Side-chain swaps in a minibinder against a glyoxalase-family protein

A protein surface that mixes aromatic rings, charged side chains and exposed loop backbone poses a chemical problem: a binder has to cover the nonpolar parts while compensating the polar groups for the water they lose. Our site is such a surface, on a glyoxalase/bleomycin resistance protein/dioxygenase from Alphaproteobacteria, and our binder is a helical miniprotein of 94 residues.

The target sequence: MRGVRLDHATINTNTLEDTIAFYSHFLNLTPGWRPDFGFPGAWLYPADGDYAIVHLIQTAPADQGGMFDHVAFRGENLPAYLAKLDARGGWFQAQAVPGTPFTQVHHYDPNGVKIEVAFEEPLDQSSPTWGE

The starting binder: GIRELLKLKDPNAREAARKLLELEKAINKAIEEAKRVETIKELKRVYRRPHKLLEETDKYIDRNGVSEINVIRAYKRLRRKIFLHHFRAERRLQ

Computed backbone of the complex, before any changes:
């Protein structure tokens, strides 16, 4: 029996251009073809992928948030990712996941969406940390 | 506003509200100062304090199990504000 697969995440934004720039810079997700829904938004595609995994809808974001906590992606090249975060500033957290080969990195997009990127790579003691 | 949360009965919720007031002031100061910043390096310095206060507030809420809904809403609103305006300022300087 096959279950389901995660298809995409949808993010509401009132700052579409900043949000596209964020996902392009940190996650290499860039806009591509999108059906004409009659309202502004974007579909964001991985570099060599033909399937959009993040959808943006331009609207007023809710201030209250829901029970949903974050979205997580799988990344490669943890040192390069941390270098990008360190260079631009702002809060981030990187931590090894106990008992696994994974390192998780957390930060936030311009809409306050908590972003996790998981790397199957060790966290080097020399890695940049926020606040140092 | 956040000042009304200082009247909450739970002392941990009141302390979280105090941290949120300090955070809000730091965010607003950073937004204003960033208007005159000319480099990414200076922008990083201007936003350091609000990001530090955000981290401290988050840790306090988590460690003390603060669940008061209006405290959590205020925290999330300020979190969104800092990340939006910091990133927007970065883009202006690019």
């Amino acid at each position: 029996m096959r279950g389901v697969r995660l298809d995409h995440a949808t993010i509401n934004t009132n700052t579409l251009e900043d949000t596209i720039a964020f996902y392009s810079h940190f996650l290499n997700l860039t806009p591509g073809w999108r059906p004409d829904f009659g309202f502004p938004g974007a579909w964001l595609y991985p570099a060599d992928g033909d399937y959009a995994i993040v959808h943006l809808i331009q609207t007023a974001p809710a201030d209250q948030g829901g029970m949903f906590d974050h979205v997580a992606f799988r990344g490669e090249n943890l040192p390069a990712y941390l270098a990008k975060l360190d260079a631009r500033g702002g809060w981030f957290q990187a931590q090894a996941v106990p008992g696994t080969p994974f390192t998780q990195v957390h930060h936030y997009d311009p809409n306050g969406v908590k972003i996790e990127v998981a790397f199957e790579e060790p966290l080097d003691q020399s890695s940049p940390t926020w606040g140092e | 506003g956040i000042r009304e949360l200082l009247k909450l009965k739970d002392p941990n919720a009141r302390e979280a509200a105090r941290k949120l007031l300090e955070l809000e002031k730091a965010i607003n100061k950073a937004i204003e100062e960033a208007k005159r910043v000319e480099t990414i390096k200076e922008l990083k310095r201007v936003y350091r304090r609000p990001h530090k206060l955000l981290e401290e507030t988050d840790k306090y809420i988590d460690r003390n199990g603060v669940s008061e809904i209006n405290v959590i809403r205020a925290y999330k609103r300020l979190r969104r504000k800092i990340f939006l305006h910091h990133f927007r300022a970065e883009r202006r300087l690019q």

Every structure and effect here is computed from a structural model, so take them as likely predictions that no measurement has verified. We compare each mutant with the parent sequence, meaning the best design up to that point.

1. Phenylalanine in place of His51, with serine in place of Glu90, gives a far better predicted binder. On the binder's third helix, Phe51 covers the target's Gly90, Trp91 and Trp130 as histidine does, but without the hydrogen bond to the Trp91 backbone. On the fourth helix, Ser90 trades a salt bridge with target Arg88 for a hydrogen bond, while binder Arg79 gains a hydrogen bond to the backbone of target Gly112. A nonpolar ring plausibly suits the tryptophans, though we cannot divide the credit between the swaps. Both enter the parent sequence.

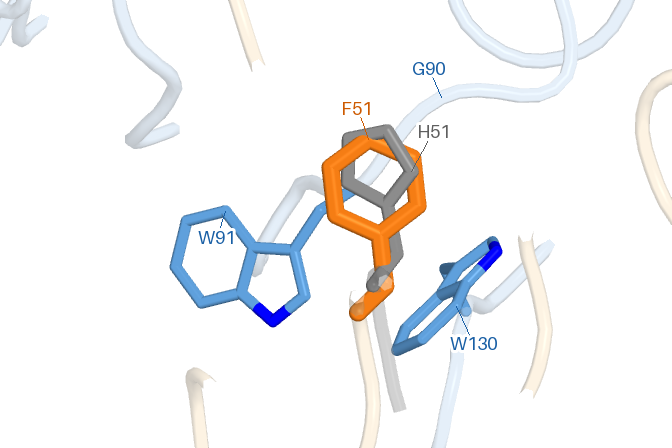
Phenylalanine (orange) in place of His51 (gray), with target Gly90, Trp91 and Trp130 in blue. Only one of the repeated predictions is pictured each time, with dashes for its possible hydrogen bonds; the text goes by what most predictions agree on, which may be fewer bonds.

2. Tyrosine in place of Phe87 and valine in place of Arg91 leave predicted binding about the same. Tyr87, on the fourth helix, still lies against target Asp18, Phe22 and Pro110, losing Ala21 but adding a hydrogen bond to the Phe22 backbone. Val91 also lets go of Ala21 and only grazes target Arg88. Keeping the aromatic ring may be what preserves the fit. The parent sequence stands.

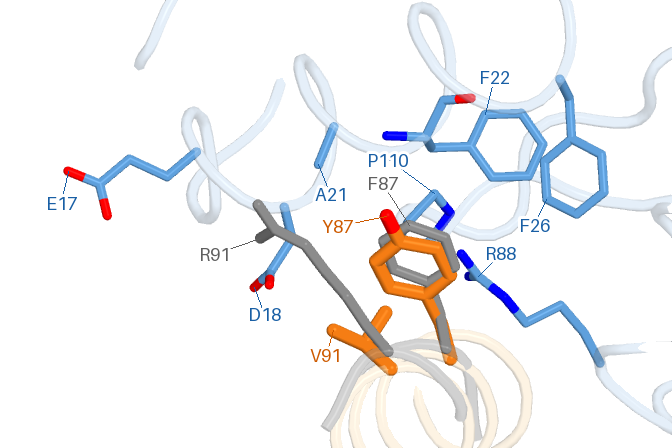
Tyrosine in place of Phe87 and valine in place of Arg91, near target Asp18, Ala21, Phe22, Arg88 and Pro110.

3. With leucine in place of Lys52 and glutamate in place of Ser90, the mutant is predicted to bind worse. Leu52 rests on target Trp130, which the lysine hardly reaches, and Glu90 recovers its salt bridge with target Arg88. However, binder Ile40 loses its packing against that arginine, and binder His86 its hydrogen bond to the arginine's backbone. Those losses may outweigh the gains, and neither swap is kept.

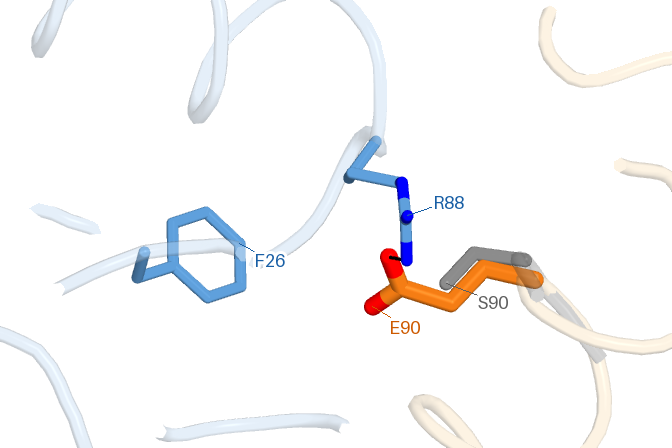
Glutamate in place of Ser90, with target Phe26 and Arg88.

4. Tryptophan in place of Phe51 makes a far poorer predicted binder. The model finds no convincing placement for it, so we have no new contacts to inspect. Phenylalanine already sits against target Gly90, Trp91 and Trp130, and the larger indole may simply lack room there. We keep Phe51.

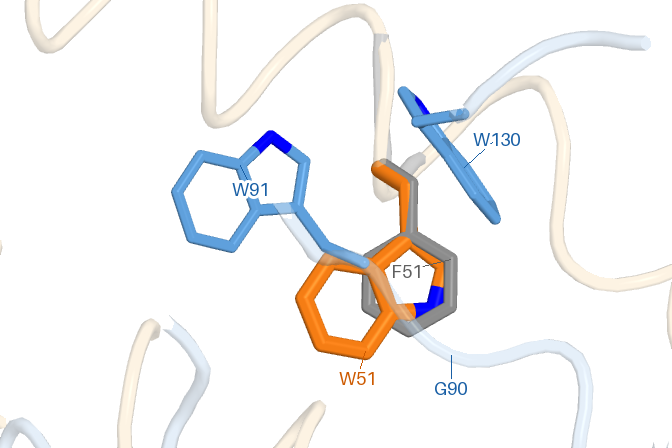
Tryptophan in place of Phe51, with target Gly90, Trp91 and Trp130.

5. Lysine in place of Phe87 is predicted to destabilize the complex severely, and the binder's position becomes uncertain. The original ring covers target Asp18, Ala21, Phe22 and Pro110, a largely nonpolar patch. Lysine could in principle pair with the aspartate, but removing the ring and burying a charge probably cost much more. Phe87 stays.

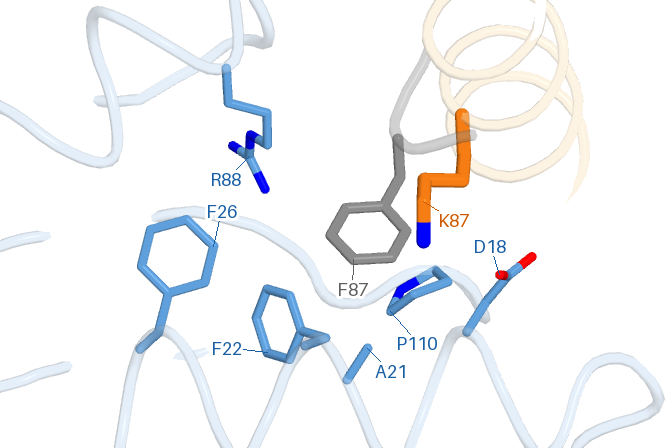
Lysine in place of Phe87, among target Asp18, Ala21, Phe22, Phe26 and Pro110.

6. Glutamine in place of Ser90, together with asparagine in place of Gln94, is predicted to bind worse. Gln90 still touches target Arg88 but lacks serine's hydrogen bond to it. At the binder's C-terminus, the shorter Asn94 loses a hydrogen bond to the backbone of target Ala87 and most of the contact with that arginine. Either loss could loosen this edge of the interface, and both swaps are dropped.

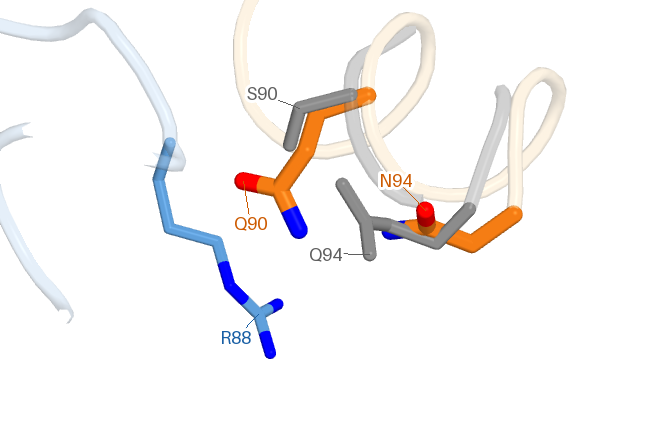
Glutamine in place of Ser90 and asparagine in place of Gln94 beside target Arg88, with the old binder laid onto the new pose.

7. Tryptophan in place of Arg79 gives a much poorer predicted binder. From the fourth helix, the arginine lies along target Tyr108 and hydrogen-bonds to the backbone of target Gly112. Tryptophan touches both residues without making that bond. Binder Phe83 also leaves target Trp91, and binder Arg73 loses its salt bridge with target Asp63, suggesting that the disturbance spreads along the helix. Arg79 is retained.

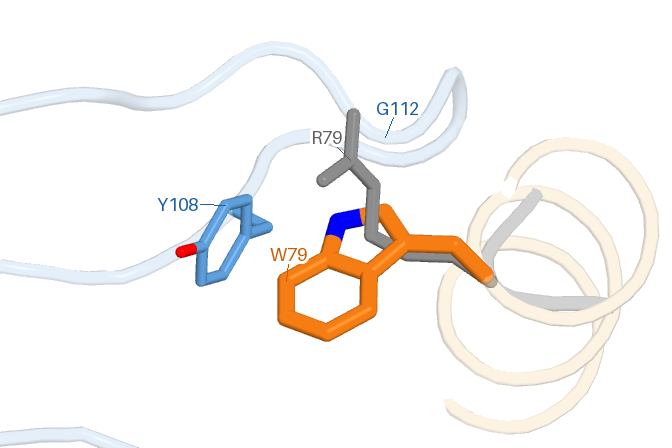
Tryptophan in place of Arg79 near target Tyr108 and Gly112, with the old binder superimposed on the new pose.

8. Glutamate in place of Leu43 and lysine in place of Arg79 are predicted to destabilize the complex greatly. Position 43 only brushes target Arg88, before and after. Lys79 keeps the positive charge and the packing against target Tyr108, but hydrogen-bonds to that tyrosine instead of the Gly112 backbone. This hints that charge alone is insufficient, although Glu43 may share the blame. Neither swap goes forward.

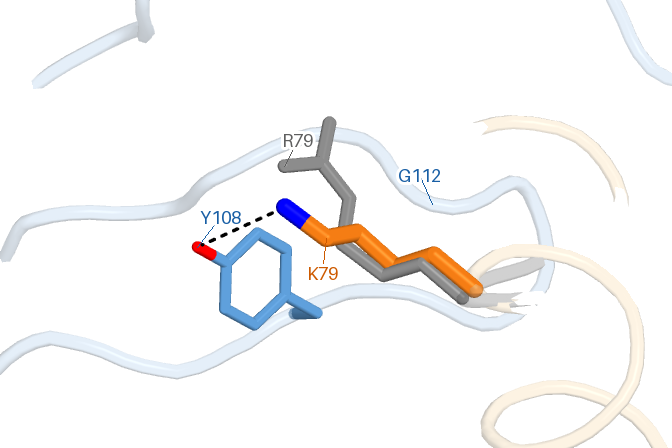
Lysine in place of Arg79, with target Tyr108 and Gly112.

9. With tyrosine in place of Arg79, the mutant is predicted to bind far worse. The new side chain packs against target Tyr108 and hydrogen-bonds to it, but the bond to target Gly112 is gone. So are the links from binder Arg73 and Lys76 to target Asp63 and Gln64. A bond to Tyr108 apparently cannot make up for these, and the parent sequence is unchanged.

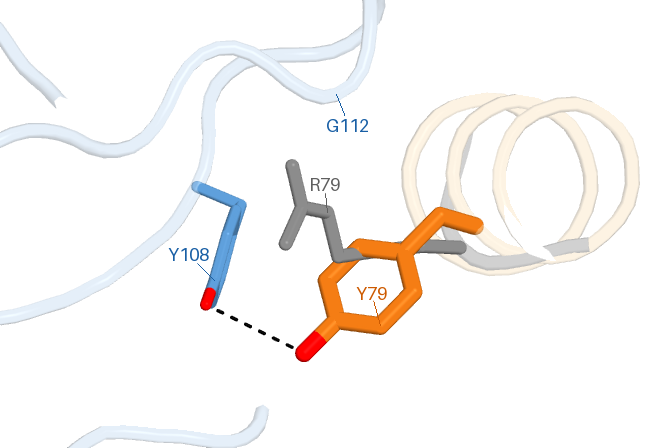
Tyrosine in place of Arg79, beside target Tyr108 and Gly112.

10. Leucine in place of Phe51 makes little difference to predicted binding. It gives up target Gly90 but still reaches both Trp91 and Trp130. Taken with histidine and tryptophan, this suggests that the position suits a nonpolar side chain of moderate size, aromatic or otherwise. Phe51 remains in the parent sequence.

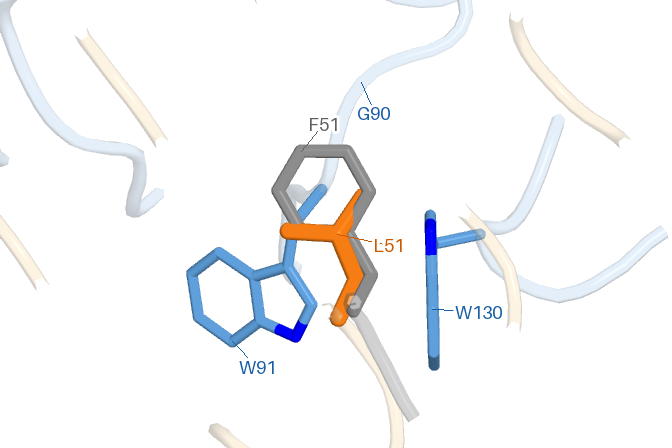
Leucine in place of Phe51, with target Gly90, Trp91 and Trp130.

11. Glutamate in place of Arg79 yields a far poorer predicted binder. It still touches target Tyr108, but a carboxylate cannot donate a hydrogen bond as arginine does, and the link to the Gly112 backbone disappears. Binder Phe83 again leaves target Trp91, and the salt bridge from binder Arg73 to target Asp63 breaks. Arginine's reach and hydrogen-bonding geometry seem to help seat this helix, and we keep it.

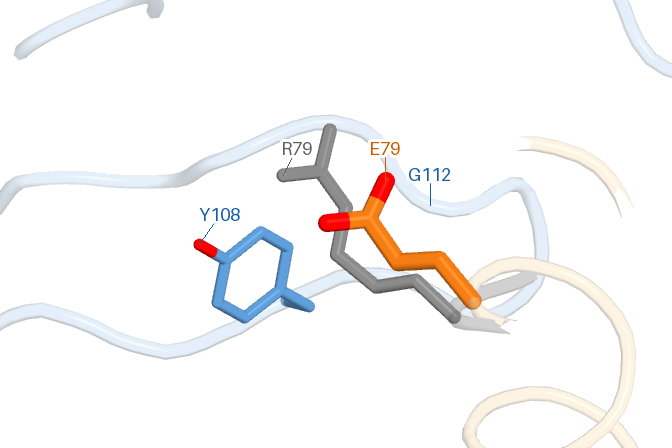
Glutamate in place of Arg79, near target Tyr108 and Gly112.

12. Phenylalanine in place of Arg79, combined with tyrosine in place of Arg80, is predicted to bind far worse, and no reliable arrangement of the complex emerges. In the parent sequence, Arg80 hydrogen-bonds to target Asn14 and lies against Pro61 and Asn111. Losing Arg79 could account for the result by itself, so we learn little about Tyr80. Both swaps are set aside.

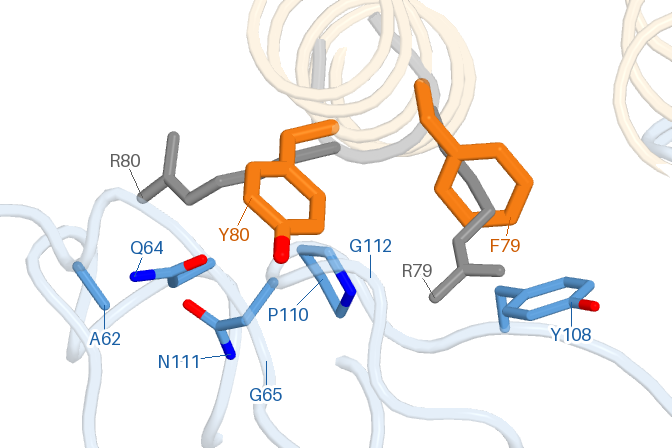
Phenylalanine in place of Arg79 and tyrosine in place of Arg80, near target Gln64, Tyr108, Asn111 and Gly112.

13. Methionine in place of Ile40 and histidine in place of Leu84 make a poorer predicted binder. Met40 packs against target Arg88, as isoleucine does. Leu84 spans target Thr15, Asp18 and Pro110, whereas histidine keeps only Thr15, and binder Arg79 loses its bond to target Gly112. The flat, polar imidazole may fill this spot less well, though neither swap is tested alone. Neither is kept.

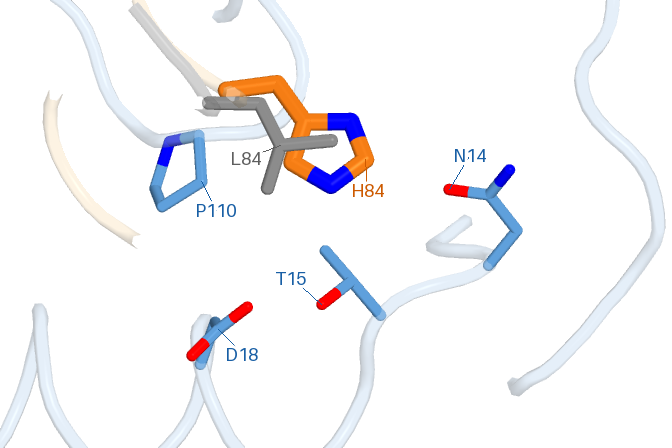
Histidine in place of Leu84, with target Asn14, Thr15, Asp18 and Pro110.

14. Glutamine in place of Arg80 is predicted to bind about as well as the parent sequence. It preserves the hydrogen bond to target Asn14 and the packing against Asn111, while losing Pro61. A neutral polar side chain thus appears to suffice here, right next to the demanding position 79. The swap is not carried forward.

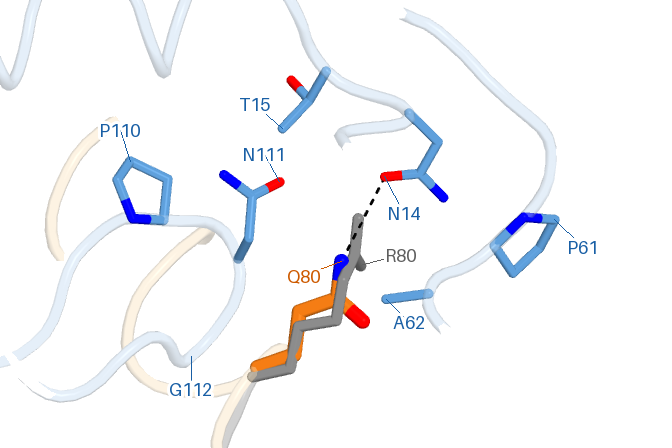
Glutamine in place of Arg80, among target Asn14, Pro61 and Asn111.

15. Tyrosine in place of Lys44, paired with histidine in place of Leu84, is predicted to destabilize the complex. Tyr44 gains packing with target Trp130 and a hydrogen bond to the Gly131 backbone, but forfeits lysine's salt bridge with target Asp86. His84 again loses target Asp18 and Pro110. Both mutants carrying that histidine fare worse, which casts suspicion on it without clearing Tyr44. We keep Lys44 and Leu84.

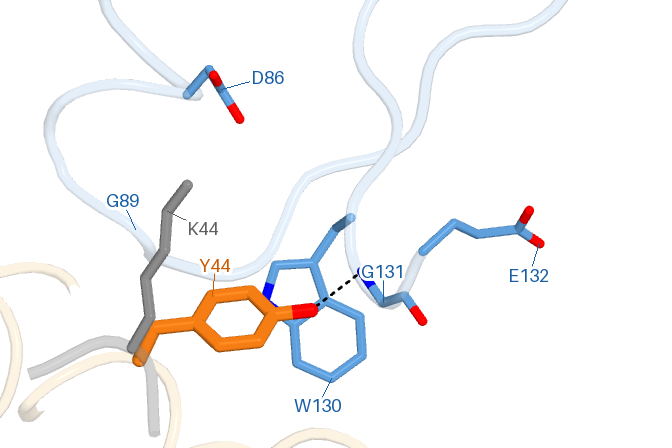
Tyrosine in place of Lys44, with target Asp86, Gly89, Trp130 and Gly131.

16. With lysine in place of Glu55 and histidine in place of the binder's own Arg88, we get a far poorer predicted binder. Position 55 scarcely meets target Trp91 in either form. Binder Arg88 makes a salt bridge with target Asp18, which the shorter, mostly neutral histidine hardly reaches. That is the visible loss, though the charge reversal at 55 may also matter. Both swaps are discarded.

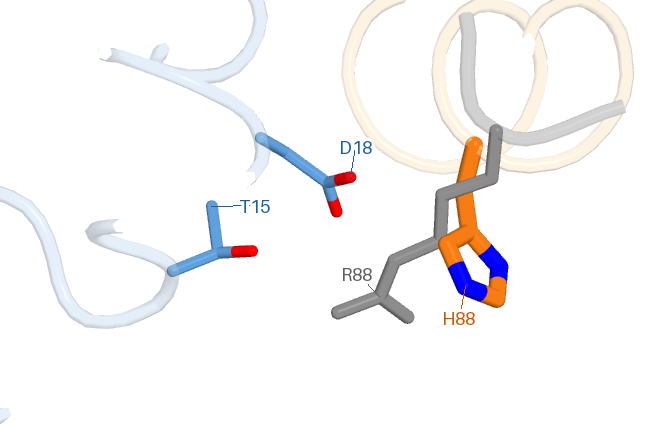
Histidine in place of binder Arg88, beside target Thr15 and Asp18.

17. Glutamine in place of Arg91 leaves the predicted stability of the complex essentially unchanged. Near the end of the fourth helix, arginine rests on target Ala21, whereas glutamine hydrogen-bonds to target Arg88. One peripheral contact seems to be exchanged for another of similar worth, and the parent sequence holds.

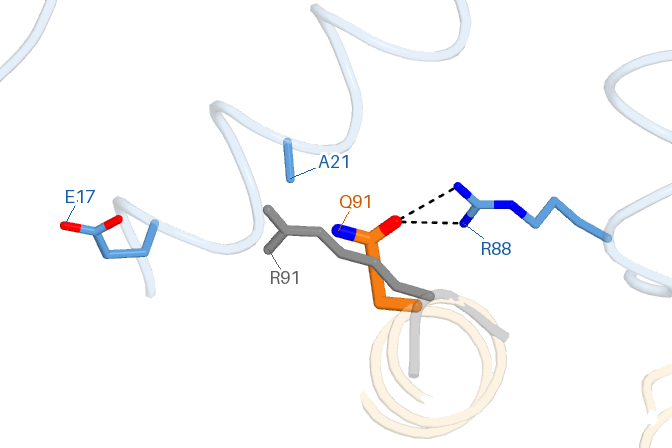
Glutamine in place of Arg91, with target Glu17, Ala21 and Arg88.

18. Lysine in place of Arg48 is predicted to bind neither better nor worse. Both side chains merely skim target Trp130 from the third helix, and both are positively charged, so there is probably little for the target to distinguish. Arg48 stays.

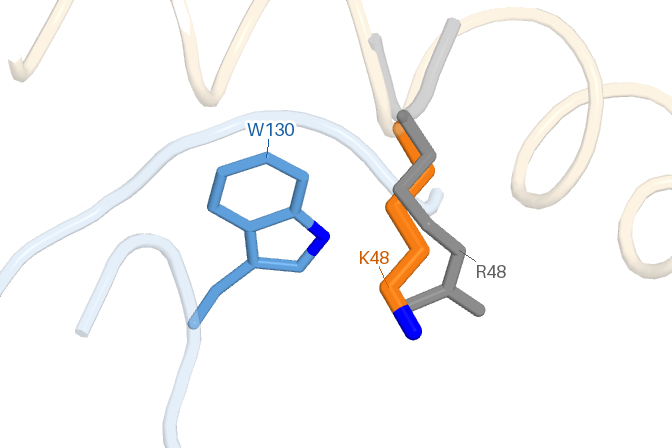
Lysine in place of Arg48, near target Trp130.

19. Phenylalanine in place of Leu54 is predicted to stabilize the complex. The leucine, on the third helix, makes no lasting contact with the target, while the ring reaches both target Trp91 and Tyr108. Binder Glu55 also gains packing and a hydrogen bond with target Trp130, and binder Phe87 picks up target Phe26. The larger side chain plausibly fills space left open beside the target's aromatic rings. This swap is kept.

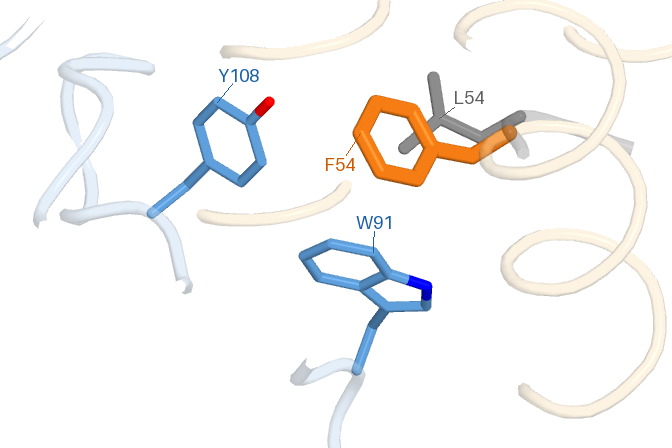
Phenylalanine in place of Leu54, with target Trp91 and Tyr108.

That mutant is the best of the series. It carries phenylalanine in place of His51, phenylalanine in place of Leu54 and serine in place of Glu90. It is a far better predicted binder than the start, and its interface is modelled with confidence.

Its sequence: GIRELLKLKDPNAREAARKLLELEKAINKAIEEAKRVETIKELKRVYRRPFKLFEETDKYIDRNGVSEINVIRAYKRLRRKIFLHHFRASRRLQ

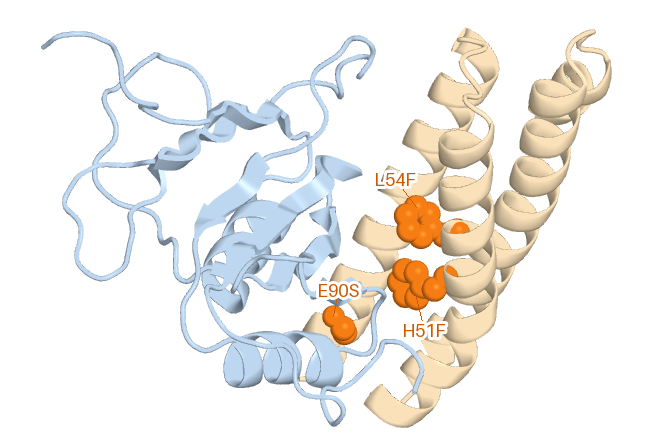
The whole final complex, with the target in pale blue, the binder in pale orange and the side chains that differ from the start as orange spheres.

So what does this target want from a binder? The predictions favor a nonpolar center. Binder Phe51 covers target Trp91 and Trp130, binder Phe54 and Phe83 meet target Trp91 and Tyr108, and binder Leu84 and Phe87 cover the patch around target Pro110. Position 51 accepts phenylalanine or leucine, position 54 prefers phenylalanine to leucine, and position 87 accepts phenylalanine or tyrosine.

Around that center, they favor particular polar partners. The clearest is binder Arg79, lying along target Tyr108 and bonding to the Gly112 backbone. With less certainty, because the evidence comes from paired swaps, they favor serine at 90 against target Arg88, and salt bridges from binder Arg88 to target Asp18 and from binder Lys44 to target Asp86. Binder positions 48, 80 and 91 are more forgiving, taking lysine at the first and glutamine at the other two.

The predictions argue against tryptophan at 51, lysine at 87, every replacement tried for Arg79 and, more tentatively, histidine at 84 or 88. They favor adding nonpolar contact where there is room for it, while leaving the surrounding hydrogen bonds and salt bridges intact.